# An antibody Fv on the helical face of a WYL domain-containing protein

The binder covers a largely helical surface of a WYL domain-containing protein from Phaeobacter sp. 11ANDIMAR09, formed by a long stretch near the C-terminal end of the sequence and shorter pieces near its start. Every structure and outcome here is a computational prediction, with no experiment behind it.

Target sequence: MKRPFSQFLRLVWIDSRLEQGTINRSDIAAAFGMSIPQASNDLKAYQTDHPNRIEYDHRAKTYQRPHRTKPAYPQHLRLQVQTTVHAVNTHREAAQ

Starting Fv: VH: EVQLQQSGAELVKPGASVKLSCTASGFFFLLQIMHWVKQRPEQGLEWIGRIIAMLGLIKYDPKFQGKATITADTSSNTAYLQLSSLTSEDTAVYYCARFGILLYWGQGTTLTVSS VL: DIVLTQSQKFMSTSVGDRVSVTCKASQNLRYYLAWYQQKPGQSPKALIYSGKKRFSGVPDRFTGSGSGTDFTLTISNVQSEDLAEYFCQQDKTSVSTFGGGTKLEIK

Structure prediction before any mutation:
Amino acid sequence: MKRPFSQFLRLVWIDSRLEQGTINRSDIAAAFGMSIPQASNDLKAYQTDHPNRIEYDHRAKTYQRPHRTKPAYPQHLRLQVQTTVHAVNTHREAAQ
Amino acid sequence: EVQLQQSGAELVKPGASVKLSCTASGFFFLLQIMHWVKQRPEQGLEWIGRIIAMLGLIKYDPKFQGKATITADTSSNTAYLQLSSLTSEDTAVYYCARFGILLYWGQGTTLTVSS
Amino acid sequence: DIVLTQSQKFMSTSVGDRVSVTCKASQNLRYYLAWYQQKPGQSPKALIYSGKKRFSGVPDRFTGSGSGTDFTLTISNVQSEDLAEYFCQQDKTSVSTFGGGTKLEIK
Repeated sequence: MKRPFSQFLRLVWIDSRLEQGTINRSDIAAAFGMSIPQASNDLKAYQTDHPNRIEYDHRAKTYQRPHRTKPAYPQHLRLQVQTTVHAVNTHREAAQ
Repeated sequence: EVQLQQSGAELVKPGASVKLSCTASGFFFLLQIMHWVKQRPEQGLEWIGRIIAMLGLIKYDPKFQGKATITADTSSNTAYLQLSSLTSEDTAVYYCARFGILLYWGQGTTLTVSS
Repeated sequence: DIVLTQSQKFMSTSVGDRVSVTCKASQNLRYYLAWYQQKPGQSPKALIYSGKKRFSGVPDRFTGSGSGTDFTLTISNVQSEDLAEYFCQQDKTSVSTFGGGTKLEIK
């Protein structure tokens, strides 16, 4: 099934964030100004599309990239999404 | 593969204005961020600003506020840098670069401001 | 603006050596730091993003390390083609800045 384009971009963002460290629903919610339930849906969607590229660490209570596992999306797409979201968020924060 | 093609070298007189261009090819435009960077040999690299083309969001380094104007034409995948009230301090190579980190760089445009 | 200081403007080394280029930030960048290489007569080329992530096609001998305010680009097994100027750049805030650059000479 084809995902809405906005959700597709958020999945690419999740993929890029997993290259930087761990992720939780609150990170997604903050990055995109969305609710925790919506962020949970995005994590579930990522796990559905890429089941072997994310794991939950029950001790740390965070999601992480399994060791030696490649990202799901090409580097140029991950960088484009990661840096655009960052630039928009820093632009908005500076305007306050 | 992404390529950035910049406009040709410019020789201009003090007090004039100039508009430099940078056209992207070979990539999906939707998420385009385009940066402009100034380089003088003794000054290194100076970030001028960037545009998030689809959103029309522009940010400048305060040093270039009033000197530089960044615009874009999303239909032609082209970003522009206009420099006004030119002085010898504006003599430099100007680069465009894509993404929030500067992954792809243009070839540079040499601007010479001379009386 | 966040100030990035590359304390050594020039460094000299020999083929096969290990060299480290440093970059110190005036505030905590977390991981929002990139490294660039500019060979004589060429446009800059991206080496490292997010402090330690290597761009595709960049040799393994280029390693980024550090976080917060202190970052290092390490070149192991230096090659003659590594003759270049190296710049750090931050994109943590809406205004990006570069370090002053470090020119690497190969003996």

Binder residues are labelled heavy or light and numbered sequentially along each chain, not by an antibody scheme; unlabelled residues are the target's. Each trial alters the incumbent, the best design so far, and is judged against it.

## The Val88 patch and the Glu19 edge

The first trial swaps heavy Phe28→Gln, which grazes target Gln80, and heavy Ile52→Thr, which packs against Ala87 and Val88. The modelled interface deteriorates sharply, and both swaps are dropped. Heavy Gln28 still grazes Gln80, but heavy Thr52 has no lasting contact. Threonine is probably too short and polar for this nonpolar patch, although the swaps are not tested separately.

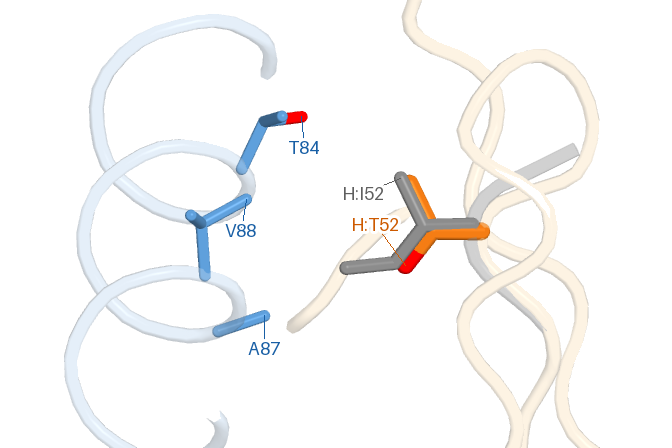
Heavy Ile52→Thr beside target Thr84, Ala87 and Val88, with the old side chain gray, the new one orange and the target's residues blue. In every panel, a dashed line is a polar contact in that particular model; the text counts only contacts that most of the models share.

Trial 2 combines heavy Phe99→Asp, light Lys53→Leu and light Ser94→Ala. The phenylalanine rests on Gln80, the serine on Thr90, and the lysine on Glu19, with a salt bridge and a hydrogen bond to that residue's backbone. The set is predicted to be helpful and becomes the incumbent. Heavy Asp99 leaves the target, while light Leu53 and light Ala94 retain the packing. Heavy Phe29 gains Leu77, and light Tyr31 and light Ser50 engage Gln20 more fully. These gains may outweigh a salt bridge, which is often worth little when exposed to water.

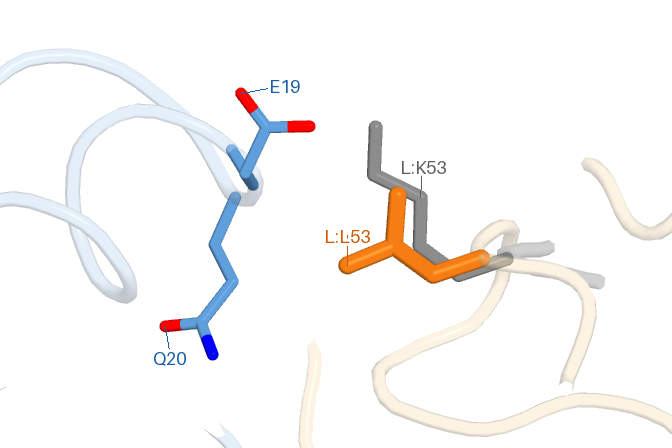
Light Lys53→Leu with target Glu19 and Gln20.

Light Tyr32→Glu and light Lys92→Leu, in trial 3, both concern His86: the tyrosine packs on it and the lysine's backbone hydrogen-bonds to it. The pair is predicted to be harmful and is discarded. Light Glu32 still packs there, but light Leu92 only brushes His86 and Thr90, and light Arg30 no longer sits near the like charge of Arg17. Glutamate may be a poorer partner for the histidine than an aromatic ring.

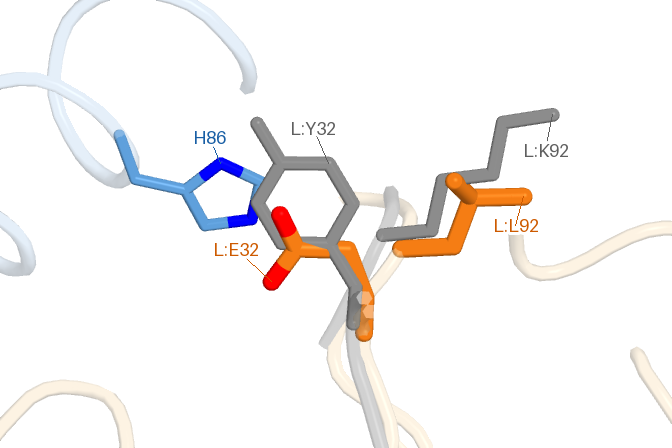
Light Lys92→Leu and light Tyr32→Glu around target His86.

Trial 4 makes heavy Leu55→Asp, at the fringe of Val88, and light Leu53→Lys, where leucine lies against Glu19. The modelled interface deteriorates, so both leucines stay. The lysine recovers its salt bridge and hydrogen bond, and heavy Ile33 and heavy Gly100 gain contacts with Thr84 and Thr83, but light Ser50 stops packing on Gln20. Leucine may suit light 53 better, or heavy Asp55 may bring an unwelcome charge near Val88.

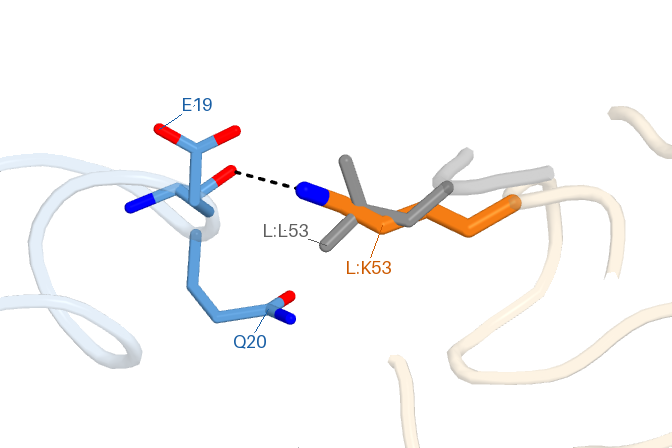
Light Leu53→Lys with target Glu19 and Gln20.

## Around Thr90, Leu79 and Gln80

In trial 5, light Thr93→Leu replaces a residue skimming Thr90, and light Ala94→Thr one that packs on it. This is predicted to be harmful, and the incumbent stands. Light Leu93 makes no steady contact, light Thr94 merely grazes Thr90 and His91, and heavy Ile52 loses Ala87. A branched side chain at light 94 may be too bulky to sit close.

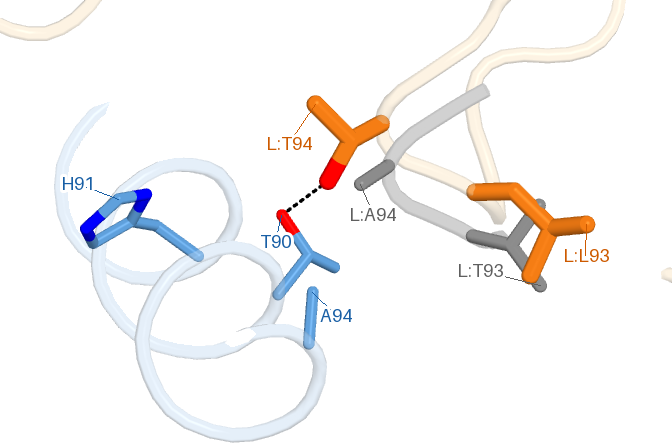
Light Ala94→Thr and light Thr93→Leu near target Thr90, His91 and Ala94.

Trial 6 trims two residues near Leu79: heavy Leu103→Ala, which scarcely reaches it, and light Phe55→Leu, which packs on it. The modelled interface improves, and both are carried forward. Heavy Ala103 stays marginal and light Leu55 only brushes Gln75. Heavy Leu30 gains Leu9, and light Lys52 packs on Gln20 and bonds to its backbone, while light Tyr31 and light Ser50 lose hydrogen bonds to Gln20, and light Tyr49 to Gln75. Less bulk may let the Fv settle differently.

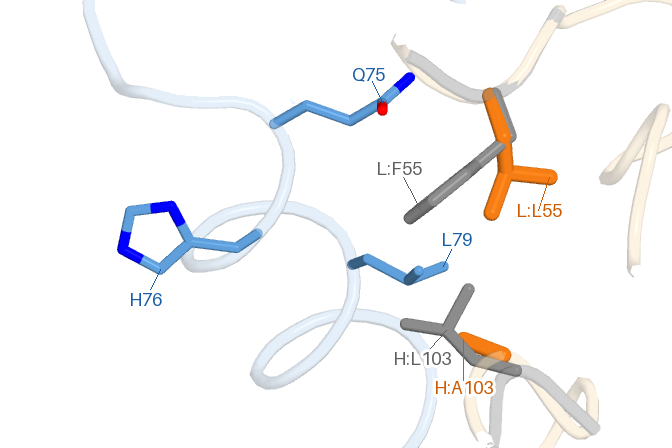
Light Phe55→Leu and heavy Leu103→Ala near target Gln75, His76 and Leu79.

Trial 7 pairs heavy Phe29→Tyr, which packs on Gln80, with light Tyr31→Val, which bonds to Arg17 and packs on Gln20. The swaps are predicted to be harmless but bring no gain, and are not kept. Both new residues touch those glutamines only lightly. Heavy Arg50 gains Ala87 and heavy Leu30 gains Thr84, perhaps offsetting losses that include heavy Ile52's hold on Ala87.

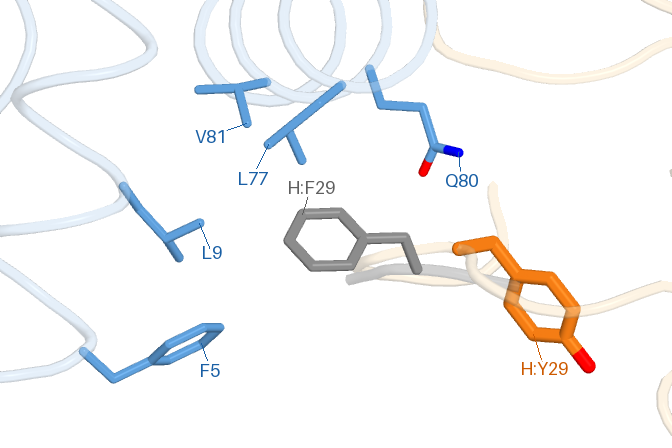
Heavy Phe29→Tyr among target Phe5, Leu9, Leu77, Gln80 and Val81.

Heavy Ile58→Asn, on the margin of His91, and light Lys92→Arg, whose backbone bonds to His86, make up trial 8. The modelled interface is essentially unchanged, as is the incumbent. Heavy Asn58 remains marginal, and light Arg92 brushes His86, Thr90 and Glu93 without the bond. That bond thus seems dispensable, which points to the side chains in trial 3.

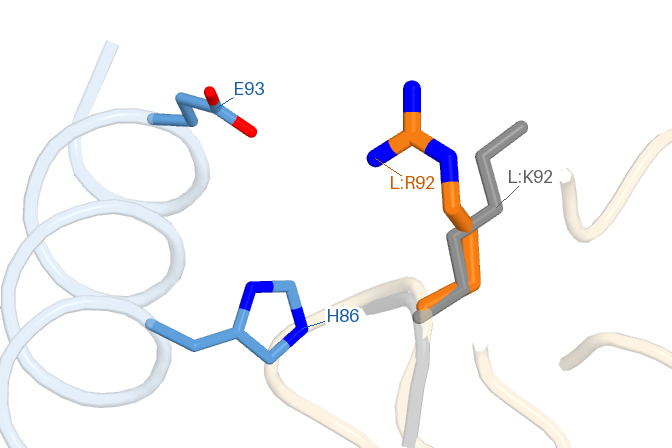
Light Lys92→Arg with target His86 and Glu93.

## Along the helix from Gln75 to His91

Trial 9 introduces heavy Leu57→Ile, light Tyr49→Gln and light Arg54→Ser. The old residues respectively pack on His91, pack on Leu79 and bond through the backbone to Gln75. The set is predicted to be very harmful and is rejected. Heavy Ile57 and light Gln49 keep their partners, but light Ser54 loses the bond, heavy Ile52 loses Val88 and light Lys52 loses Gln20. Losses so far apart suggest a shifted fit, with no single swap identifiable as the cause.

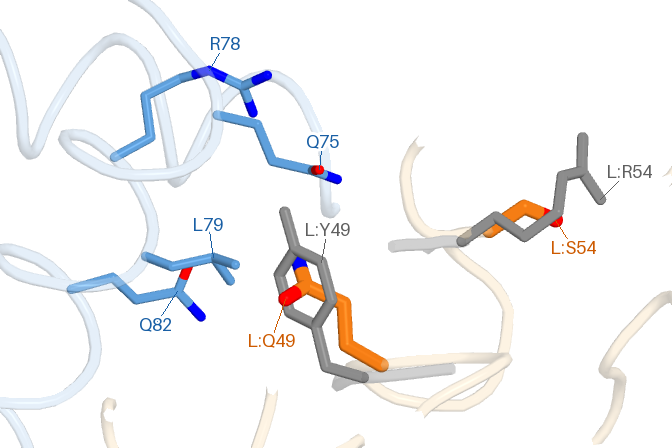
Light Tyr49→Gln and light Arg54→Ser beside target Gln75, Arg78, Leu79 and Gln82.

Trial 10 tests heavy Ala103→Val, barely in reach of Leu79, and light Ala94→Ser, which lies on Thr90. The modelled interface holds level, and the alanines remain. Both positions keep their contacts, light Ser50 replaces light Lys52 at Gln20, and light Tyr49 packs on Gln75. Serine is apparently small enough for light 94.

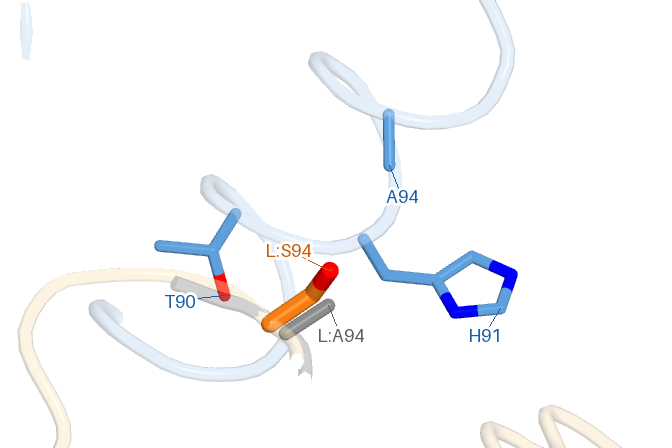
Light Ala94→Ser near target Thr90, His91 and Ala94.

Trial 11 joins heavy Ile52→Tyr, on Ala87 and Val88, to heavy Tyr104→Asn, which skims His76. The modelled interface deteriorates greatly, and neither is retained. Heavy Tyr52 packs on Thr84 and Val88, and heavy Asn104 loses touch. Heavy Phe29, Leu30 and Leu31 lose packing on Gln80, Leu9 and Thr84 respectively. The large ring may push that loop aside; with trial 1, this suggests a patch suited to a mid-sized aliphatic residue.

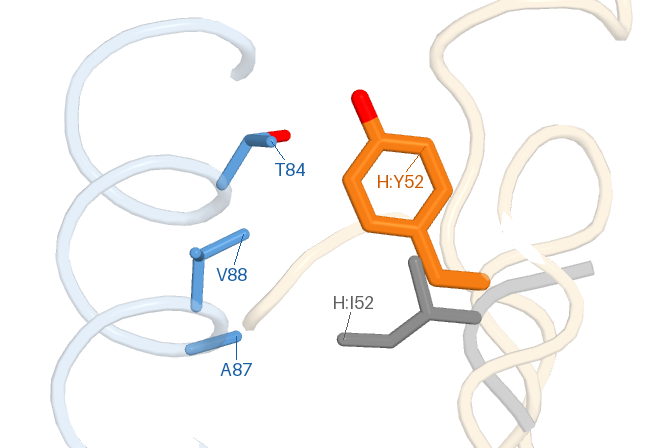
Heavy Ile52→Tyr with target Thr84, Ala87 and Val88.

## The CDR1 loops

Trial 12 swaps heavy Asp99→Thr, which grazes Gln80 and Thr83, and light Tyr31→His, which contacts Arg17 and Gln20. The pair is predicted to be harmless, without displacing the incumbent. Heavy Thr99 grazes Thr83, light His31 packs on and bonds to Gln20, and heavy Phe29 loses its packing on Gln80. One hydrogen bond plausibly substitutes for another at light 31.

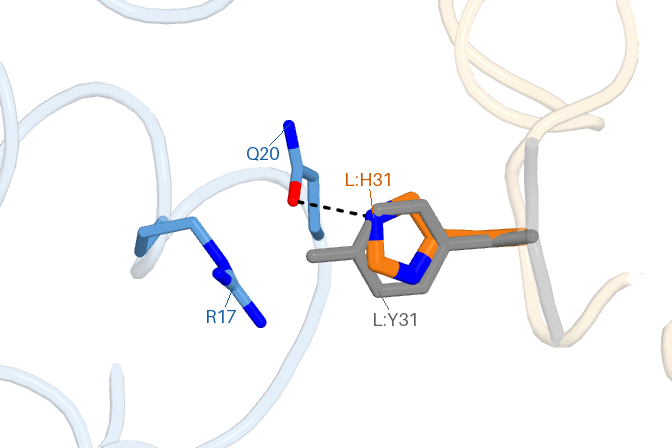
Light Tyr31→His with target Arg17 and Gln20.

Heavy Gln32→Leu and light Leu29→Ile, in trial 13, replace residues with no steady target contact. They are predicted to be helpful and enter the incumbent. Neither new residue reaches the target either. Heavy Phe29 trades packing on Gln80 for a backbone hydrogen bond, heavy Leu30 gains Thr84 and light Leu55 gains Leu79, while heavy Ile101 loses Leu79 and light Lys92 its bond to His86. The benefit may come indirectly through loop shape; the contacts do not explain it.

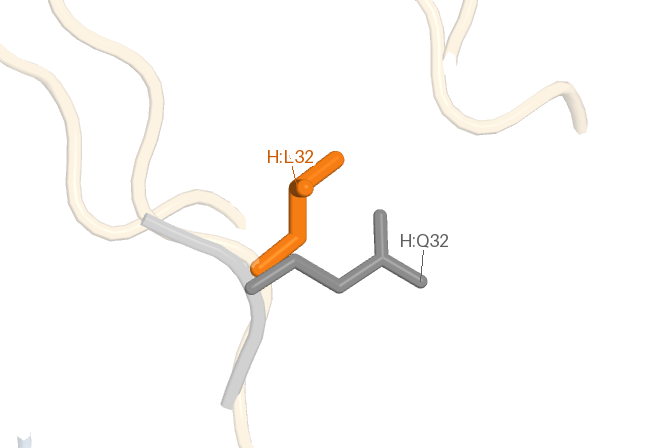
Heavy Gln32→Leu, with no target residue close enough to be drawn.

## Beside Leu79 and Gln82

Trial 14 makes light Tyr49→Asp, a framework residue packed on Leu79, and light Ser50→Thr, which hydrogen-bonds to Gln82. The modelled interface deteriorates steeply, and the incumbent stays. Both replacements only graze the target. Heavy Leu31 gains Gln80, but heavy Phe29 loses Phe5 and its bond to Gln80, and heavy Leu30 loses Leu9. A short, charged aspartate probably covers Leu79 poorly.

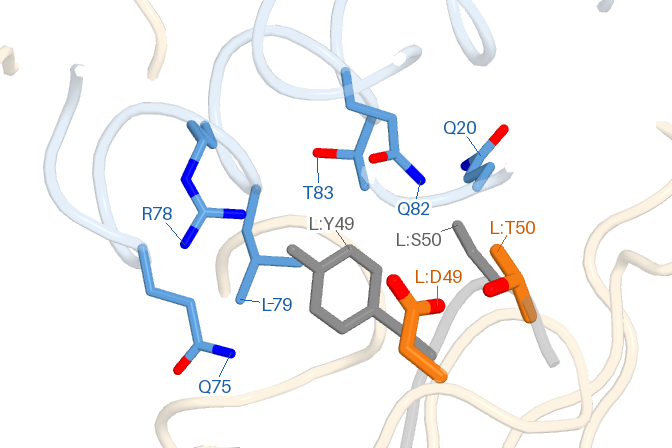
Light Tyr49→Asp and light Ser50→Thr near target Gln20, Gln75, Leu79 and Gln82.

Trial 15 combines light Tyr49→Phe and light Leu55→His, both packed on Leu79, with light Ser50→Gln, the partner of Gln82. The combination is predicted to be severely harmful and is set aside. Light Phe49 packs on Gln75 and Leu79, light Gln50 bonds to Gln20 instead of Gln82, light His55 barely reaches the target, and heavy Ile101 moves from Thr83 to Leu79. Since the ring at light 49 survives, the cost may lie in its missing hydroxyl, a larger light 50 or a polar light 55.

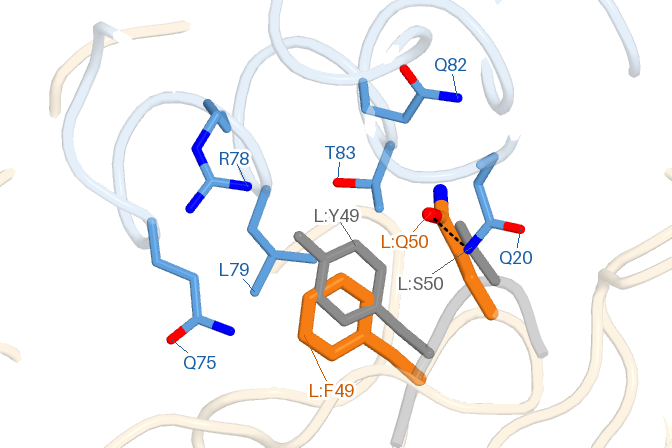
Light Tyr49→Phe and light Ser50→Gln near target Gln20, Gln75, Leu79 and Gln82.

## What this surface wants

The best design comes from trial 13, and its confidently modelled interface is greatly improved over the start. It carries heavy Gln32→Leu, Phe99→Asp and Leu103→Ala, and light Leu29→Ile, Lys53→Leu, Phe55→Leu and Ser94→Ala.

Its sequence: VH: EVQLQQSGAELVKPGASVKLSCTASGFFFLLLIMHWVKQRPEQGLEWIGRIIAMLGLIKYDPKFQGKATITADTSSNTAYLQLSSLTSEDTAVYYCARDGILAYWGQGTTLTVSS VL: DIVLTQSQKFMSTSVGDRVSVTCKASQNIRYYLAWYQQKPGQSPKALIYSGKLRLSGVPDRFTGSGSGTDFTLTISNVQSEDLAEYFCQQDKTAVSTFGGGTKLEIK

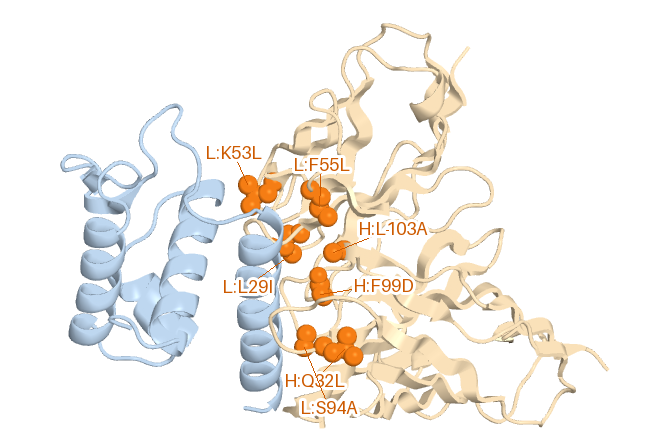
The final complex, with the target pale blue, the binder pale orange and side chains that differ from the start as orange spheres.

The predictions favor nonpolar cover from the heavy chain: heavy Phe29 and Leu30 over the patch around target Leu9 and Val81, heavy Leu31 and Ile33 on Thr84, heavy Ile52 on Ala87 and Val88, and heavy Leu57 on His91. From the light chain they favor light Tyr49 and Leu55 on Leu79, light Ser50 bonding to Gln82, light Tyr32 on His86, light Leu53 by Glu19, and alanine or serine at light 94. Backbone hydrogen bonds from heavy Gly100 to Thr83 and light Asp91 to His86 appear in both the starting and best designs, while light 31 seems tolerant.

Because swaps always come in groups, each preference is an inference. The predictions argue most strongly against shrinking or enlarging heavy Ile52 and replacing light Tyr49 or Ser50, and more mildly against a branched residue at light 94 or glutamate at light 32. They give no reason to pursue the salt bridge to Glu19.